# Substitutions in a minibinder against an ABC transporter ATP-binding protein

The target is an ABC transporter ATP-binding protein from Enterobacterales.

Target sequence: MQRELEQLPQLLEDLEAKLEALQTQVADASFFSQPHEQTQKVLADMAAAEQELEQAFERWEYLEALKNGG

Starting binder: MDRLLRFRLRRLLRFLRQFIFYAAILIQLRQYMDNDGDDDDEDDDDDDDDSTEDLRDILRYFEEKFREKVRKVRAVWVELRELLREERRRQ

The predicted pose of the binder on its target:
Amino acid sequence: MQRELEQLPQLLEDLEAKLEALQTQVADASFFSQPHEQTQKVLADMAAAEQELEQAFERWEYLEALKNGG
Amino acid sequence: MDRLLRFRLRRLLRFLRQFIFYAAILIQLRQYMDNDGDDDDEDDDDDDDDSTEDLRDILRYFEEKFREKVRKVRAVWVELRELLREERRRQ
């Protein structure tokens, strides 16, 4: 059964890994020494991944509630 | 019921982890700006340095994100407490 519920755990893991990689770049000691364009791109990518992750969590929680509620 | 509680706890832990990350970056960025700026009281010009303005924009971004995460953590925490309180009342 190819449901959204089956895809969400993998999506969450992918997003968490992407976010963690970006956060590692931001936490690097030389990150703020980079050109502004580079820092802004990493921050934008991080913000997008974070929003997608939050939306995925909300979607998963909602679908699980519907499944249990009928 | 346990599944909904588990999801809310997982969300809370995720938000808390992000909160800790943003707090750490804010501290690191403020230290970087203080060290690099090396405050010379005569240089109180507010539009004199392009790199300082870029870093201030980044600082403002992380401050806004930090405040957003605090609000979300509090909202989920309040919701979680109400779920636990209701479950106790039913028993």
């Amino acid at each position: 059964m190819q449901r959204e519920l089956e895809q969400l755990p993998q999506l969450l893991e992918d997003l968490e890994a992407k976010l963690e990689a970006l956060q590692t770049q931001v936490a690097d000691a030389s990150f703020f020494s980079q050109p502004h364009e580079q820092t802004q791109k990493v921050l934008a990518d991080m913000a997008a991944a974070e929003q997608e992750l939050e939306q995925a969590f909300e979607r998963w929680e909602y679908l699980e509630a519907l499944k249990n509620g009928g | 019921m346990d599944r909904l509680l588990r999801f809310r706890l997982r969300r809370l832990l995720r938000f808390l982890r992000q909160f800790i990350f943003y707090a750490a970056i804010l501290i690191q960025l403020r230290q970087y700006m203080d060290n690099d700026g090396d405050d010379d009281d005569e240089d109180d010009d507010d539009d004199d340095d392009d790199s300082t303005e870029d870093l201030r924009d980044i600082l403002r971004y992380f401050e806004e994100k930090f405040r957003e995460k605090v609000r979300k953590v509090r909202a989920v925490w309040v919701e979680l407490r109400e779920l636990l309180r209701e479950e106790r009342r039913r028993q």

All structures here are computed models, and every binding outcome is a prediction drawn from them, not a measurement.

## Ser51Arg

Ser51, on the binder's second helix, has no consistent partner on the target. Replacing it with arginine is predicted to improve binding greatly, and this candidate becomes the running best. Arg51 hydrogen-bonds to the backbone of target Phe32, probably because its long side chain spans a gap that serine cannot.

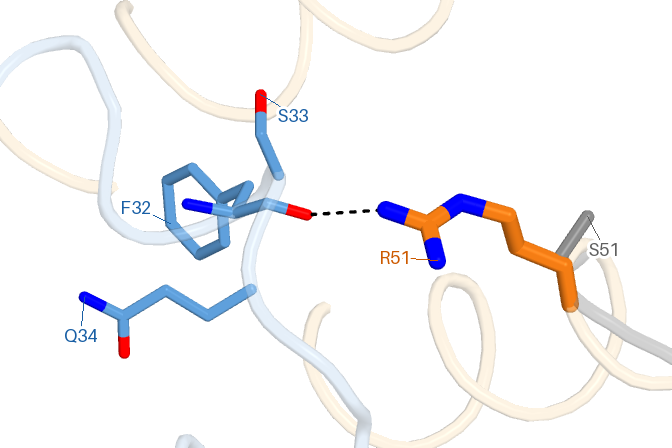
Ser51Arg beside target Phe32, Ser33 and Gln34, with the old side chain gray, the new one orange and target residues blue. In every panel, a dashed line is a polar contact in that particular model; a bond that most other predictions lack is treated as absent in the text.

## Phe21Ile and Tyr32Trp

On the first helix, binder Phe21 lies against target Gln23, Val26 and Met46, while binder Tyr32 meets target Phe32. With isoleucine and tryptophan in their places, the candidate is predicted to bind much more weakly and is dropped. The modeled complex is too uncertain to assign contacts or blame either substitution.

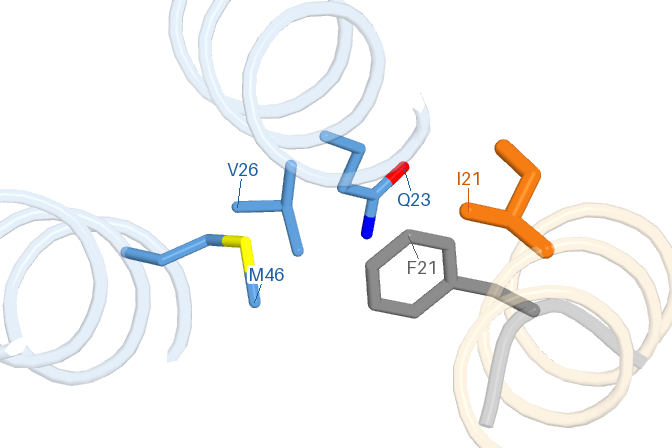
Phe21Ile with target Gln23, Val26 and Met46.

## Gln28Ala and Leu29Asn

Binder Gln28 hydrogen-bonds to the backbone of target Ala27, and its neighbor Leu29 rests on target Phe32. Changing them to alanine and asparagine is predicted to impair binding severely, so both stay as they were. The binder cannot be placed reliably, though losing a hydrogen-bonding group and a hydrophobic side chain together is a plausible cause.

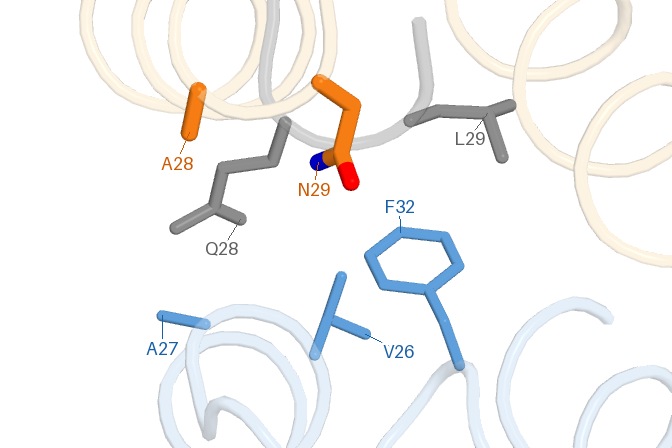
Gln28Ala and Leu29Asn near target Val26, Ala27 and Phe32.

## Arg51Phe

Phenylalanine replaces binder Arg51, which bonds to the backbone of target Phe32. The substitution is predicted to be very harmful, and arginine stays. The new ring only grazes Phe32 and cannot donate a hydrogen bond, suggesting that bulk alone is not enough here.

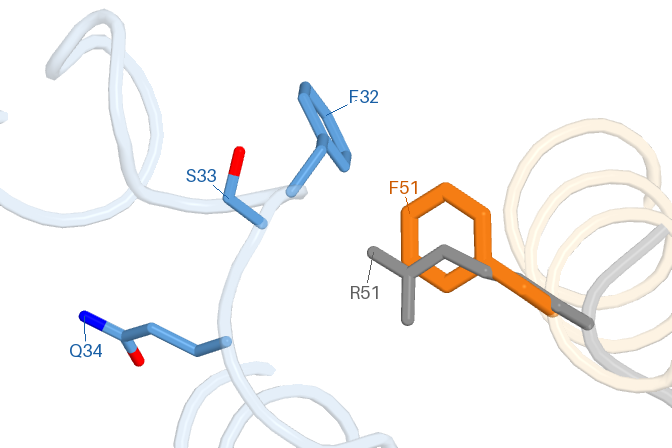
Arg51Phe beside target Phe32, Ser33 and Gln34.

## Gln31Gly and Asp54Gln

Binder Gln31, without a lasting target contact, becomes glycine, and Asp54, which sits against target His36, becomes glutamine. Together they are predicted to boost binding and join the running best. Gly31 gains no partner and Gln54 still meets His36. Elsewhere, binder Ile25 and Phe62 now touch target Phe32, and binder Gln18 touches target Glu50. The helices may settle more snugly, but neither substitution can be credited alone.

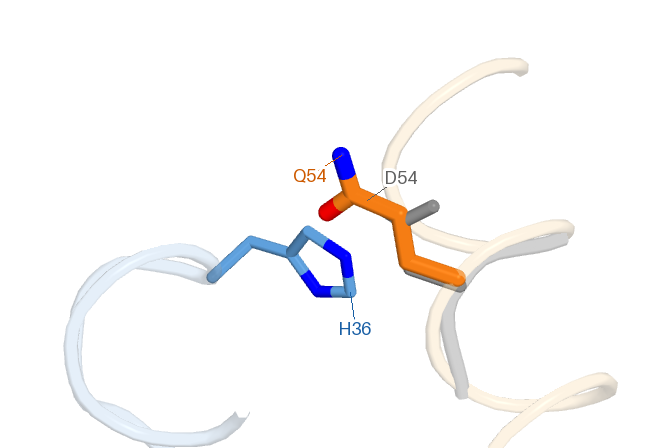
Asp54Gln next to target His36.

## Phe7Ile and Ile58Asp

Binder Phe7 spreads across target Phe57, Trp60, Glu61 and Glu64, while Ile58, on the second helix, contacts target Leu43. Substituting isoleucine and aspartate is predicted to diminish binding, and the running best stands. Ile7 loses Phe57 but keeps the other partners, and Asp58 touches target Phe32 instead of Leu43. Either the missing ring or a charge among hydrophobic residues could be responsible.

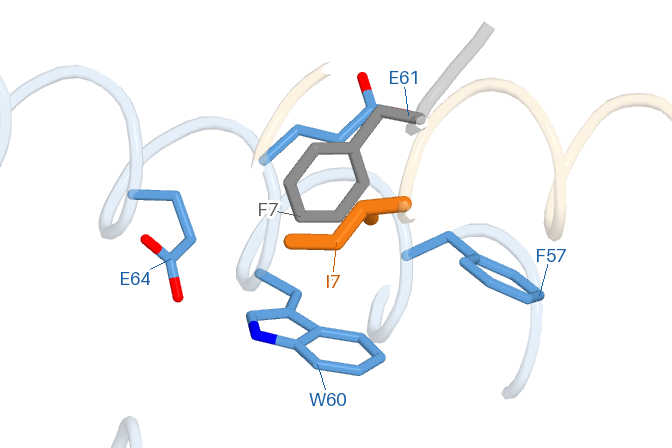
Phe7Ile with target Phe57, Trp60, Glu61 and Glu64.

## Asn35Glu and Lys69Leu

Binder Asn35, which has no regular target partner, becomes glutamate, and Lys69, which forms a salt bridge with target Glu50, becomes leucine. This candidate is predicted to bind far more weakly and is set aside. Neither new residue engages the target. The lost salt bridge is the natural suspect, although this pair does not isolate it.

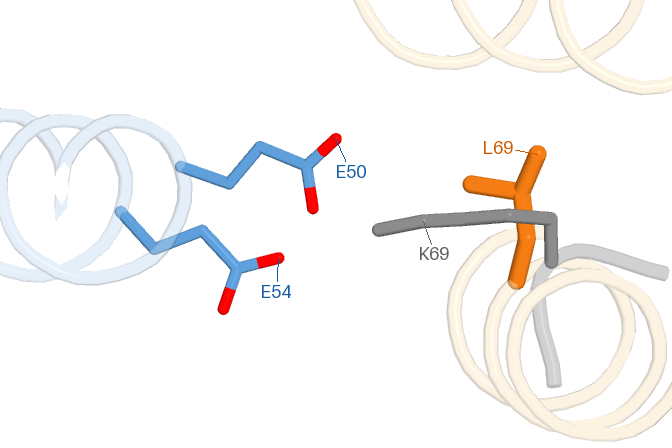
Lys69Leu near target Glu50 and Glu54.

## Arg51Ser

Binder Arg51, still bonded to the backbone of target Phe32, returns to serine. The reversal is predicted to diminish binding sharply and is not kept. Ser51 holds no contact, and the hydrogen bond from binder Gln28 to target Ala27 also disappears. Arginine's reach seems to help secure this end of the interface.

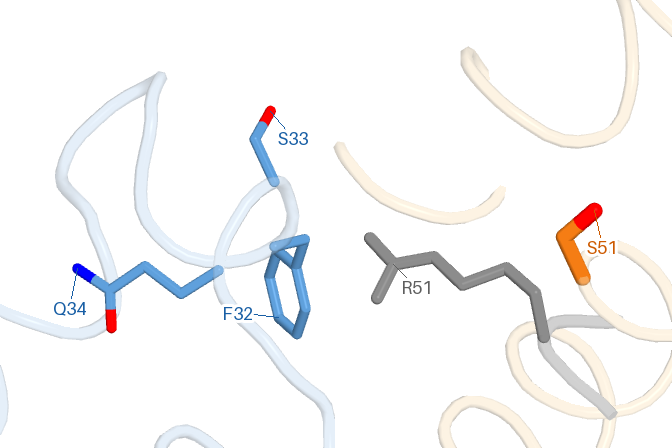
Arg51Ser beside target Phe32, Ser33 and Gln34.

## Arg8Ala and Arg11Lys

Binder Arg8 and Arg11 both form salt bridges with target Glu61, and Arg11 also leans on target Phe57. Exchanging them for alanine and lysine is predicted to be helpful, making this the running best. Lys11 keeps both partners, while Ala8 has none. The bridge from position 8 appears dispensable, but the contacts do not explain the gain, especially as binder Glu79 now lies near the like-charged Glu61.

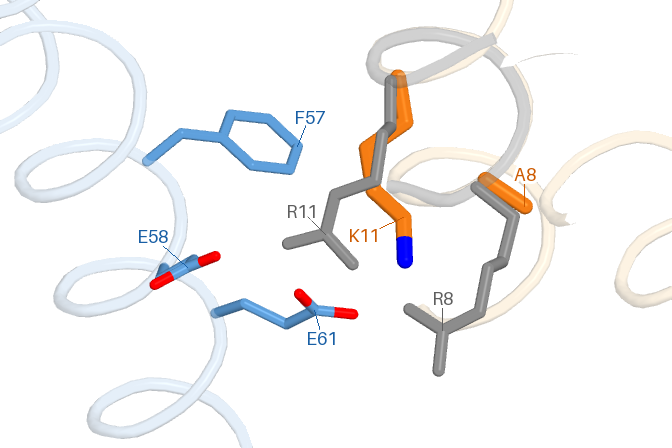
Arg8Ala and Arg11Lys with target Phe57, Glu58 and Glu61.

## Arg14Ser

Binder Arg14 lies along target Leu53 and Phe57. Shortening it to serine is predicted to impair binding, so arginine remains. Ser14 still touches Phe57 and hydrogen-bonds to target Glu16, but Leu53 is out of reach. Arginine's long hydrocarbon stem probably covers this hydrophobic patch better.

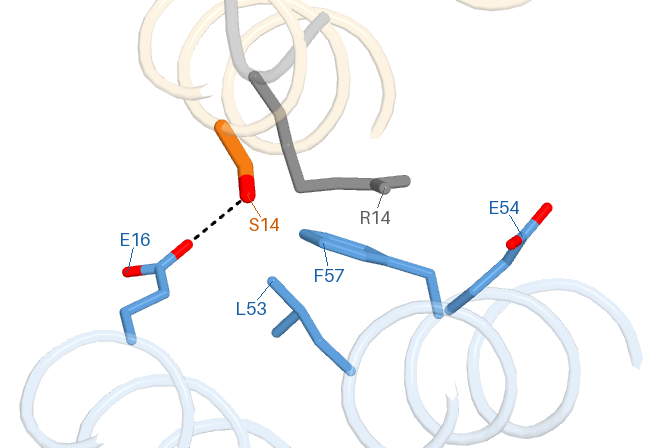
Arg14Ser among target Glu16, Leu53, Glu54 and Phe57.

## Phe7Ile and Arg17Tyr

Isoleucine replaces binder Phe7 on the patch around target Phe57 and Trp60, and tyrosine replaces binder Arg17, a salt-bridge partner of target Glu16. The combination is predicted to be harmful and is discarded. Ile7 again misses Phe57, and Tyr17 gives up the bridge for a faint contact with target Gln23. Either loss could matter.

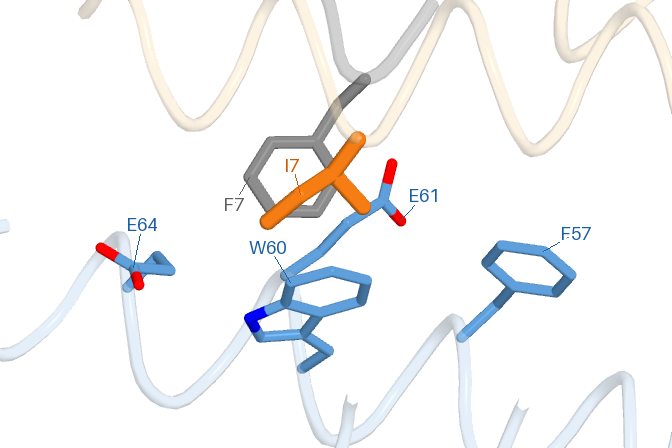
Phe7Ile against target Phe57, Trp60, Glu61 and Glu64.

## Phe7Ile and Leu29Asn

This candidate changes binder Phe7, beside target Phe57 and Trp60, to isoleucine, and binder Leu29, on target Phe32, to asparagine. It is predicted to bind much more weakly than the running best, which stands. Ile7 lacks the Phe57 contact. Asn29 still touches target Phe32, but binder Ile25 and Tyr32 let go of that ring, so hydrophobic packing seems to suffer at both ends of the helix.

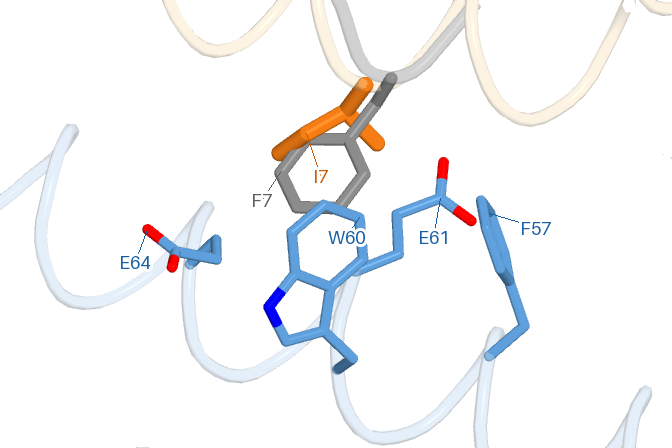
Phe7Ile facing target Phe57, Trp60, Glu61 and Glu64.

## Lys69Phe

Binder Lys69, paired with target Glu50, is changed on its own to phenylalanine. This is predicted to impair binding greatly, and lysine is retained. Phe69 merely brushes Glu50, and new hydrogen bonds from binder Gln18 to target Gln23 and Glu50 apparently fail to compensate. The positive charge is probably what counts at position 69.

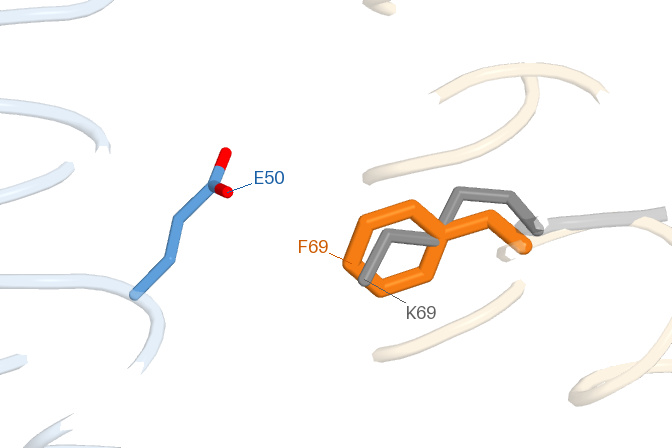
Lys69Phe next to target Glu50.

## Leu29Asn

Here the only substitution is asparagine for binder Leu29, which rests on target Phe32. It is predicted to diminish binding and is not adopted. Asn29 keeps the contact, but binder Ile25 and Tyr32 again lose theirs with that ring, suggesting that leucine holds a hydrophobic cluster together. The predicted loss is larger when Phe7Ile accompanies it, which implies a separate contribution from binder Phe7.

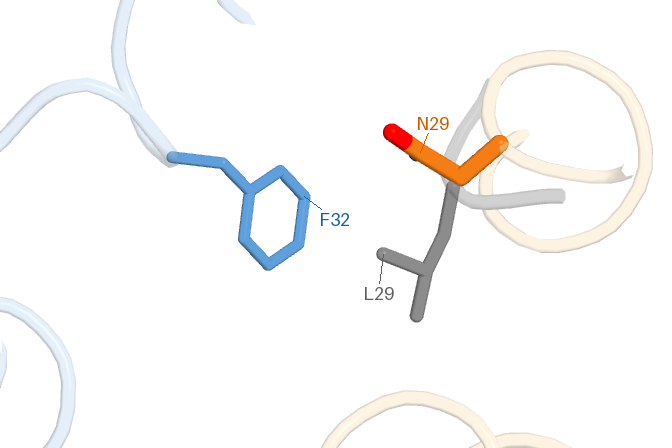
Leu29Asn next to target Phe32.

## Asp48Val and Ile58Thr

Binder Asp48, with no persistent target contact, becomes valine, and Ile58, against target Leu43, becomes threonine. The pair is predicted to be harmless but of no clear benefit, so the running best is unchanged. Val48 finds no partner, and Thr58 skims target Phe32, His36, Gln40 and Leu43. Position 58 seems to tolerate a smaller, uncharged side chain, at least in this pairing.

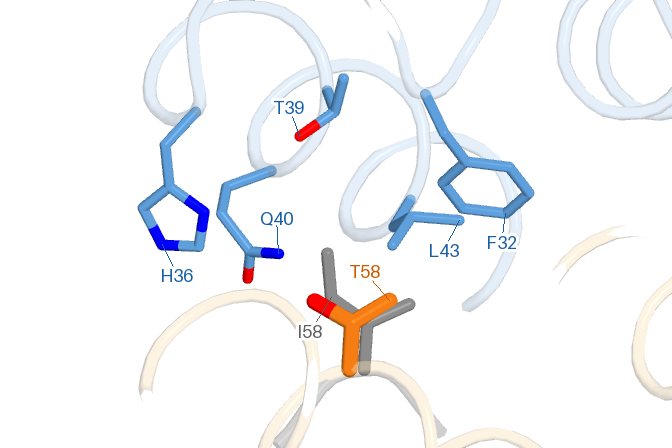
Ile58Thr among target Phe32, His36, Thr39, Gln40 and Leu43.

## Lys69Leu and Val76Thr

Leucine replaces binder Lys69, the partner of target Glu50, and threonine replaces binder Val76, which makes no stable target contact. The substitutions are predicted to be strongly harmful and are not carried forward. Neither new residue holds on to the target. Every candidate lacking Lys69 has a large predicted loss, which points to its salt bridge.

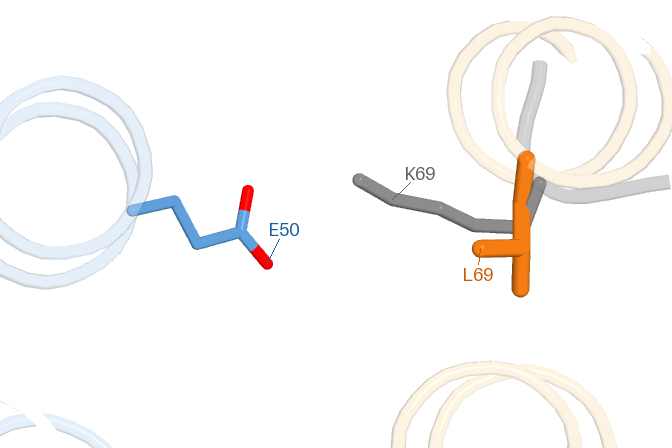
Lys69Leu next to target Glu50.

## The final design and what the target favors

The best design overall carries Arg8Ala, Arg11Lys, Gln31Gly, Ser51Arg and Asp54Gln. It is predicted to bind far more tightly than the starting binder, and its interface is modeled with confidence.

Final binder: MDRLLRFALRKLLRFLRQFIFYAAILIQLRGYMDNDGDDDDEDDDDDDDDRTEQLRDILRYFEEKFREKVRKVRAVWVELRELLREERRRQ

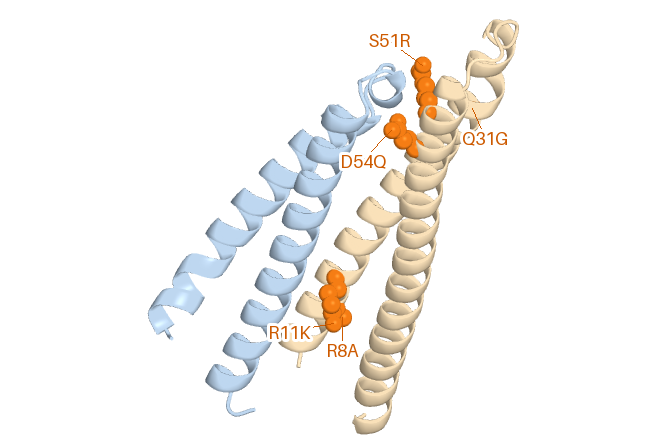
The final complex, with the target pale blue, the binder pale orange and side chains that differ from the start as orange spheres.

The predictions favor covering two hydrophobic regions of the target. Around target Leu53, Phe57 and Trp60, they prefer an aromatic ring at binder position 7 and a long side chain such as arginine at 14. Around target Val26, Phe32 and Met46, they prefer leucine at binder position 29. Binder Phe21, Ile25, Tyr32 and Phe62 complete that cover, although none is tested alone. Arginine is strongly favored at binder position 51, probably for its reach to the target backbone, though that hydrogen bond is not a consistent feature of the final model.

The target's glutamates call for positive partners, most clearly binder Lys69 opposite target Glu50. Binder Lys11, Arg17, Lys65 and Lys72 also pair with target Glu61, Glu16, Glu50 and Glu54, respectively, while binder position 8 can do without its charge. On the binder, the predictions argue against a hydrophobic residue at 69, serine or phenylalanine at 51, asparagine at 29, and smaller side chains at 7 and 14.